Scientist: A methionine near the end of the target chain sits among several binder side chains. The target is a Hedgehog/Intein (Hint) domain-containing protein from Roseobacteraceae, and the design is a 65-residue minibinder.

Target: MNYRAAEISGAFDGGLEAASHGLMAGTRVATMMGWRGVESLAKGDMVLTFDNGMKEITDIRRVTICLDAEQTEPALWPVIVPADALGNKEQLTLLPDQGVMLECEAASDLYGDPFAVVVVRALENVNGIHRAPPKTRIELISISFKDDQVIYAEGGALILCPSTTTTLDRLIDGTFSEYEVLGAGEAEQLVACFELESQNGTDIGYPVMAAAG

Starting binder: MRYDIFRLFRFFYRSIKYLLSKKGMSYREVREAIDKYIKENFPDLPDEIYKSILLLADFLFEDFR

Backbone model:
């Protein structure tokens, strides 16, 4: 489910292509040079990734989307993530199909790892996450790396950045996606558990460093 | 030293959050704990990875201060 772009700017022209992921201009991202607005980033900048340390941006797409609430179905409306809803210190506005990584102890039981990726629309009505009618003009920036990466946005929100490497190039290079986005049924189950863990404030058991006295 | 890099950043992510939030450690104490743990368990850790872990600690501290 994608917004229709009124104007696409970037390195490649493939005709009109709807955006499905990316960050609104003004969204702060953790980089080697501190927290920076995503709109200020450039190819070659070093970004802190969740699983792989500092990685170089290999591609940036910039799209300006002109939205009209009367002409945009509610199912396509942006998802509003209030402060603290996903560990973010500031509100996030995300497209419905944007992948986000959740930390949930139930995922350890189900998938062997407490971290799993869902599309953000699966979180509707969790922790105040909701849809809101689009405002007029939105600049959307998506950054990409050689491989799929997860980055930090507005503090602790974990945002999936899909690679722009094509399927053929991945086969030639041996590059594979490390992040599988859960299907709707799996996401629904996980999100229910995530909501309960968030509301109860439970002490999540995990391996940690021994603290020095 | 045994060096298992699978999920290394996830381990430090969870450990740093635990030390900052549950134990109430100061940033200096967390940095010292990271340095000690790396020296004892990952003495051959590449500098780039070490620096990324410290940067992660800096970002997580700003979140919890």
């Amino acid at each position: 489910m994608n917004y229709r772009a009124a104007e696409i700017s970037g390195a490649f022209d493939g005709g009109l292509e709807a955006a499905s992921h990316g960050l609104m201009a003004g969204t702060r991202v953790a980089t080697m040079m501190g927290w920076r607005g995503v709109e200020s980033l450039a190819k070659g900048d070093m970004v802190l990734t969740f699983d792989n340390g500092m990685k170089e941006i290999t591609d940036i797409r910039r799209v300006t989307i002109c939205l009209d609430a009367e002409q945009t179905e509610p199912a396509l409306w942006p998802v509003i993530v209030p402060a603290d809803a996903l560990g973010n210190k500031e509100q996030l506005t995300l497209l419905p199909d944007q992948g986000v990584m959740l930390e949930c102890e139930a995922a350890s039981d189900l998938y062997g790892d407490p971290f799993a990726v869902v599309v953000v629309r699966a979180l509707e009505n969790v922790n105040g996450i909701h849809r809101a009618p689009p405002k007029t003009r939105i600049e959307l920036i998506s950054i990409s790396f050689k491989d799929d990466q997860v980055i930090y946005a507005e503090g602790g929100a974990l945002i999936l950045c899909p690679s722009t490497t094509t399927t053929l190039d991945r086969l030639i290079d041996g590059t594979f996606s490390e992040y599988e986005v859960l299907g709707a049924g799996e996401a629904e189950q996980l999100v229910a558990c995530f909501e309960l863990e968030s509301q109860n404030g439970t002490d999540i058991g995990y391996p940690v460093m021994a603290a020095a006295g | 030293m045994r060096y298992d890099i699978f999920r290394l950043f996830r381990f430090f992510y969870r450990s740093i959050k635990y030390l900052l939030s549950k134990k109430g450690m100061s940033y200096r104490e967390v940095r010292e704990a990271i340095d000690k743990y790396i020296k004892e368990n990952f003495p051959d850790l590449p500098d780039e990875i070490y620096k990324s872990i410290l940067l992660l600690a800096d970002f997580l501290f700003e979140d919890f201060r």

Colleague: That methionine is the target's M209. All structures here are modelled, and every binding outcome is a prediction from those models, not a measurement.

Scientist: What happens with Y13Q and S15V in the binder's first helix? Y13 rests against the target's F50, F115 and Y152, while S15 touches V208 and M209 and hydrogen-bonds to the M209 backbone.

Colleague: Predicted affinity decreases sharply, and the model finds no reliable binding position. An aromatic ring and a hydroxyl vanish together, so this variant cannot separate their effects.

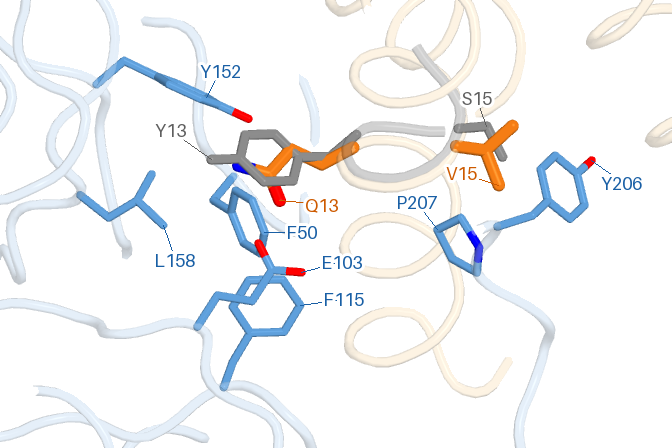
Y13Q and S15V near target F50, F115, Y152 and Y206, with old side chains gray, new ones orange and target residues blue. Here and below, any dashes link polar atoms that lie close in one sampled model; the description keeps to bonds found in a majority of the models.

Scientist: And Y13Q alone, replacing the ring beside those target aromatics?

Colleague: Again predicted affinity decreases steeply, with no dependable placement. Glutamine probably cannot supply the broad, flat surface this aromatic cluster favors. That replacement suffices for the loss, leaving S15V's effect unknown.

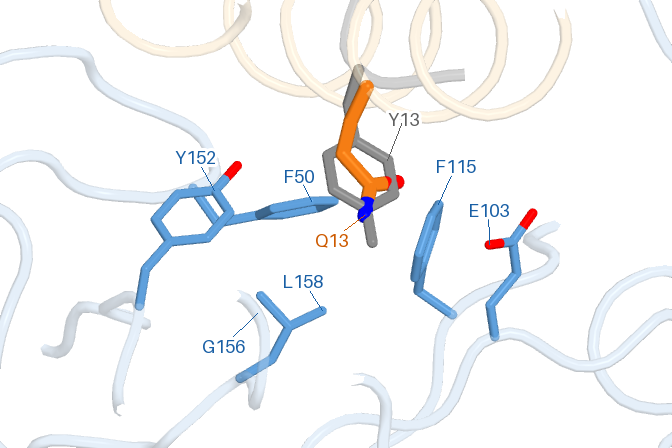
Y13Q with target F50, F115 and Y152.

Scientist: In the binder's third helix, S52 touches target G53 and hydrogen-bonds to the M54 backbone. What about S52D?

Colleague: Predicted affinity is essentially unchanged, so the starting design remains the baseline. Aspartate keeps both interactions and adds contact with M54, though binder L56 loses target L48. Either small polar residue seems to serve.

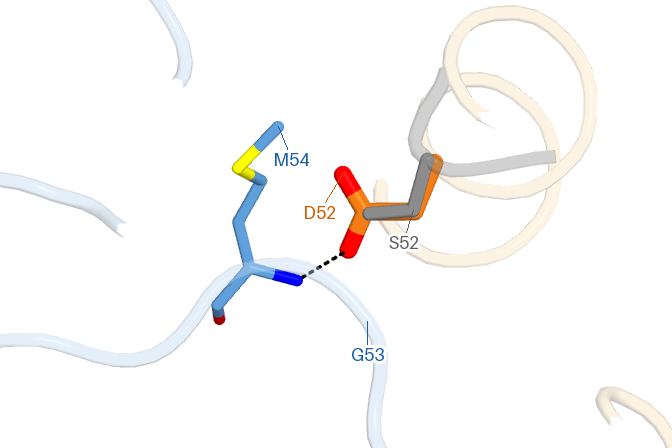
S52D beside target G53 and M54.

Scientist: Binder F9 lies along the target loop of D51, N52 and G53. How does F9L fare?

Colleague: There is a large decrease in predicted affinity. Leucine reaches only D51. Binder F6 gains contact with D51, but R10 no longer nestles against it, and S15 loses V208 and its hydrogen bond to M209. The ring probably spans the loop and steadies the helix better.

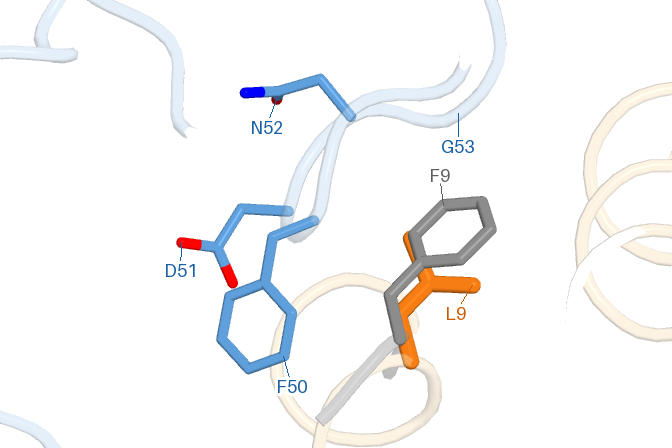
F9L against target D51, N52 and G53.

Scientist: F12Y adds a hydroxyl to a binder ring that leans on target M209. What follows?

Colleague: Predicted affinity decreases greatly, and no trustworthy bound arrangement emerges. With no new contacts to inspect, I can only suggest that the hydroxyl is too polar or crowded in this greasy spot.

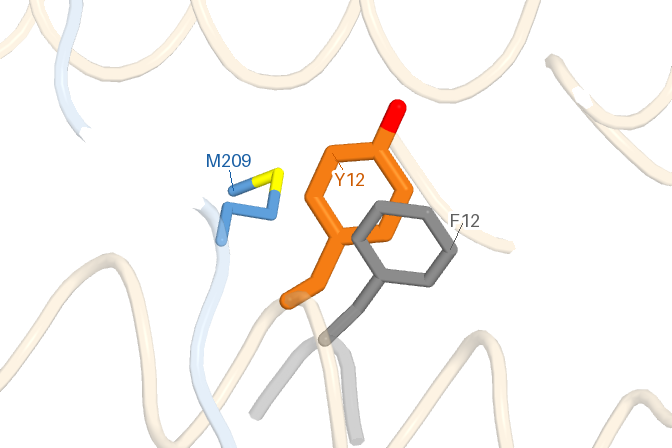
F12Y near target M209, with the variant laid onto the earlier design's pose.

Scientist: What about S15F, at the serine that meets target V208 and the M209 backbone?

Colleague: Predicted affinity decreases. Phenylalanine contacts Y206 and P207 instead, and the hydrogen bond is gone. Binder R14 and Y18 also shift toward P207, while F12 loses M209. The bulky ring appears to rearrange this stretch of the target.

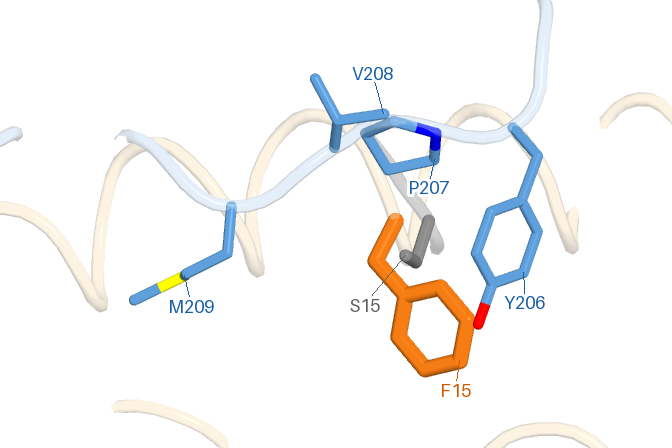
S15F with target Y206, P207, V208 and M209.

Scientist: Suppose S52D, beside target G53 and M54, comes with Y37Q. Y37, in the binder's second helix, touches M209.

Colleague: The pair leaves predicted affinity about level and is not kept. The binder shifts, Q37 hydrogen-bonds to target Y206, and D52 holds the M54 backbone. Binder F12 loses M209 and S15 loses V208, so new polar contacts may offset lost packing.

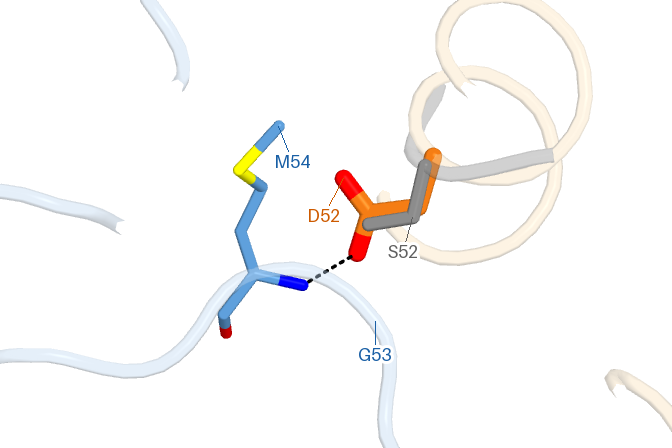
S52D with target G53 and M54, in the variant also carrying Y37Q.

Scientist: How about F42Y with D63R? Binder F42 is in a loop with no consistent target contact. D63, in the third helix, touches target K89 and hydrogen-bonds to it through a backbone group.

Colleague: Predicted affinity increases, and both replacements enter the baseline. R63 lies against target G87, while Y42 still has no regular partner. Binder M25 gains target A211, and L56 loses L48. Arginine's reach may suit the G87 loop, but neither replacement can be credited alone.

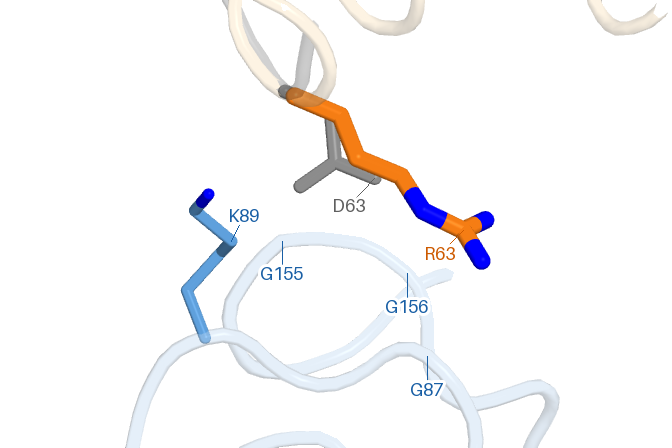
D63R near target G87 and K89.

Scientist: Binder I49, in the third helix, has no lasting target contact. What does I49V do?

Colleague: It makes little difference to predicted affinity, and the baseline stands. Valine also stays off the interface, which may explain the tolerance. Binder M25 loses A211, suggesting that contact matters little.

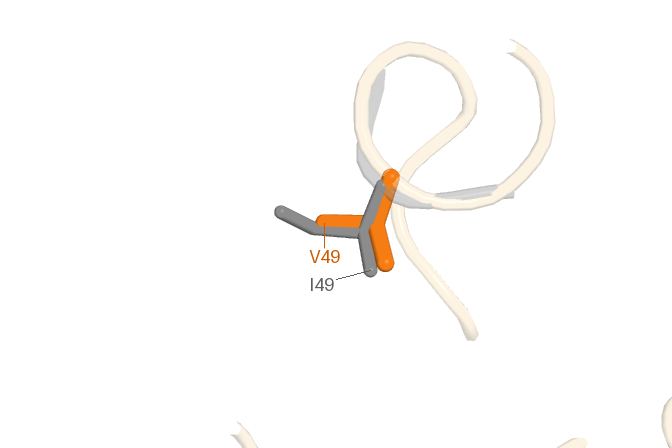
I49V, with no target residue close enough to be drawn.

Scientist: In the baseline, F6 touches target D51 near the start of the binder's first helix. And F6P?

Colleague: Predicted affinity increases, so P6 is carried forward. Proline still touches D51, and binder R10 loses some close contact with that residue while keeping its salt bridge. The contacts don't explain the gain. Proline often suits a helix's first turn and may stabilize it here.

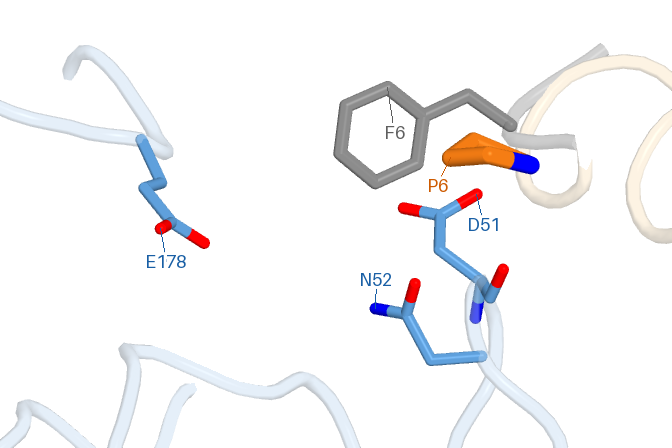
F6P near target D51, N52 and E178.

Scientist: What of F12M with E62D? Binder F12 rests on target M209, and E62 hydrogen-bonds to W35 and, through a backbone group, to K89.

Colleague: Predicted affinity holds roughly steady, and neither is adopted. M12 keeps contact with M209, while the shorter D62 retains the K89 bond but loses W35. Unless the effects cancel, the W35 bond is dispensable and position 12 accepts another nonpolar side chain, despite rejecting tyrosine.

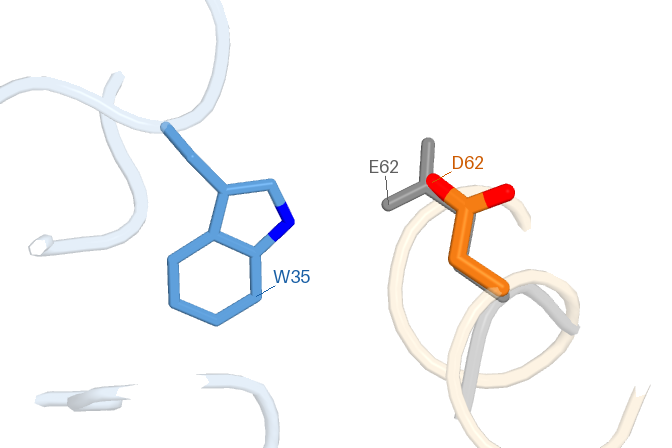
E62D beside target W35.

Scientist: Binder L56 sits against target Y152. How does L56V compare?

Colleague: No real change in predicted affinity, so leucine stays. Valine touches L48 instead, and contacts of binder Y18, S52 and F59 with target I204, G53 and G34, respectively, drop away. This hydrophobic patch seems to accept either side chain.

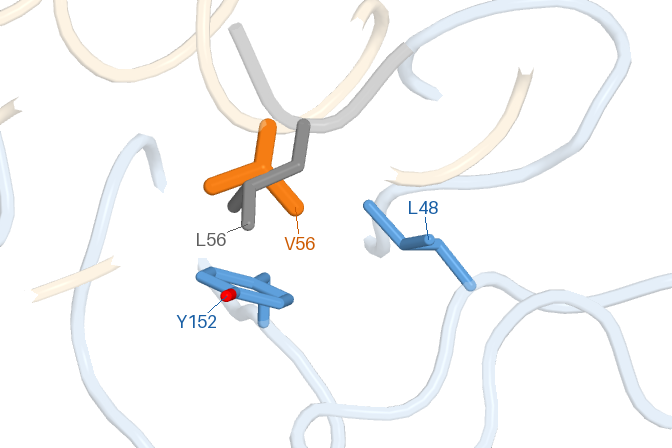
L56V with target L48 and Y152.

Scientist: Consider R2N and K51D. Binder R2 is in the opening loop and K51 in the third helix, neither in regular contact with the target.

Colleague: Predicted affinity is much the same, as is the baseline. Neither new residue engages the target, which is probably why the change in charge has so little effect.

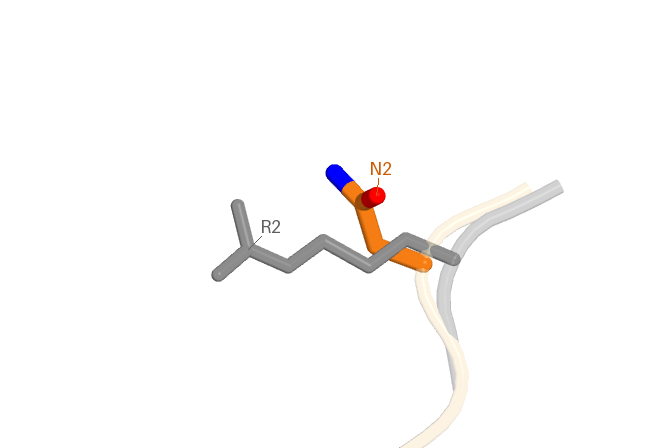
R2N, with no target residue close enough to be drawn.

Scientist: And I5H with Y37A? Binder I5 only grazes target D51 and N52, while Y37 contacts M209.

Colleague: Together they decrease predicted affinity. H5 still just brushes the loop and A37 still touches M209, but binder S15 loses V208 and Y18 loses I204. Alanine may give this target segment too little support, whereas the longer glutamine could reach Y206. Histidine could equally be responsible.

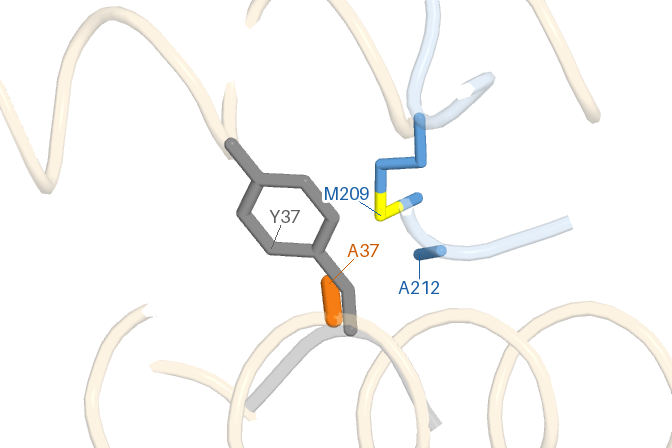
Y37A near target M209 and A212.

Scientist: Binder I16 makes only glancing contact with target M209. What about I16L?

Colleague: Predicted affinity hardly moves, so it is not retained. Leucine settles against M209 and binder F11 gains target P207. The methionine may already be covered well enough that more contact adds little.

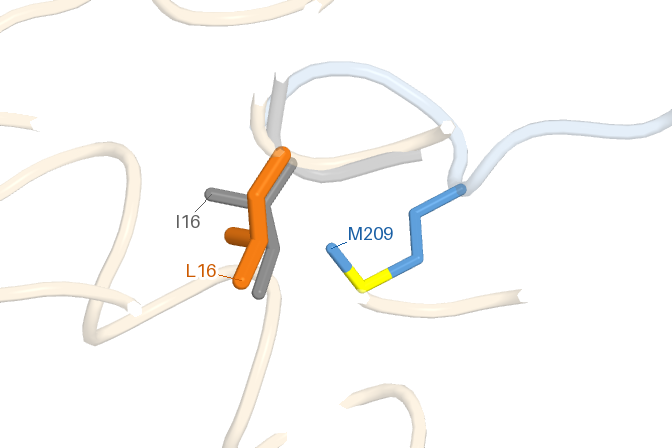
I16L beside target M209.

Scientist: Which design comes out best overall?

Colleague: The one carrying F6P, F42Y and D63R. Its predicted affinity exceeds the starting design's, and its interface is confidently modelled, with R63 hydrogen-bonded to the target's G87 backbone.

Final binder: MRYDIPRLFRFFYRSIKYLLSKKGMSYREVREAIDKYIKENYPDLPDEIYKSILLLADFLFERFR

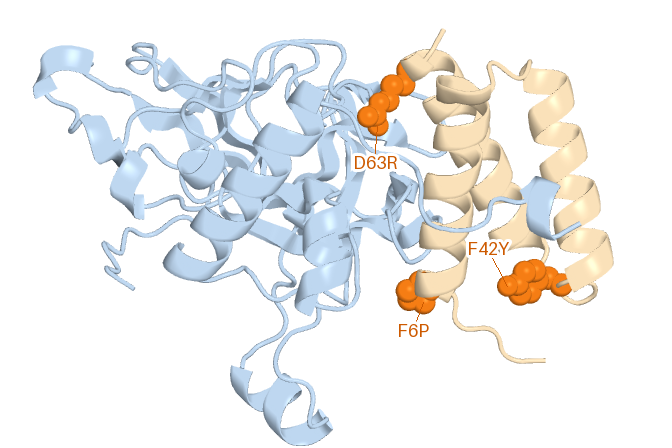
The final complex, with the target pale blue, the binder pale orange and side chains that differ from the start as orange spheres.

Scientist: So what does this target want from a binder?

Colleague: The predictions favor aromatic rings on the binder's first helix: F9 along the target's D51 to G53 loop, and Y13 against F50, F115 and Y152. They favor a nonpolar residue at binder position 12 and a small serine at 15, which surround target M209 together with F11, I34 and Y37.

Binder R10, R14 and K17 form salt bridges with the target's acidic D51, D113, E103 and E105, and F59 covers A30, W35 and L48, though no variant tests those binder positions. The third helix tolerates serine or aspartate at 52 and leucine or valine at 56. Proline is favored at 6, and R63 with Y42 as a pair.

The predictions argue against leucine at 9, tyrosine at 12, glutamine at 13, phenylalanine at 15, and H5 combined with A37.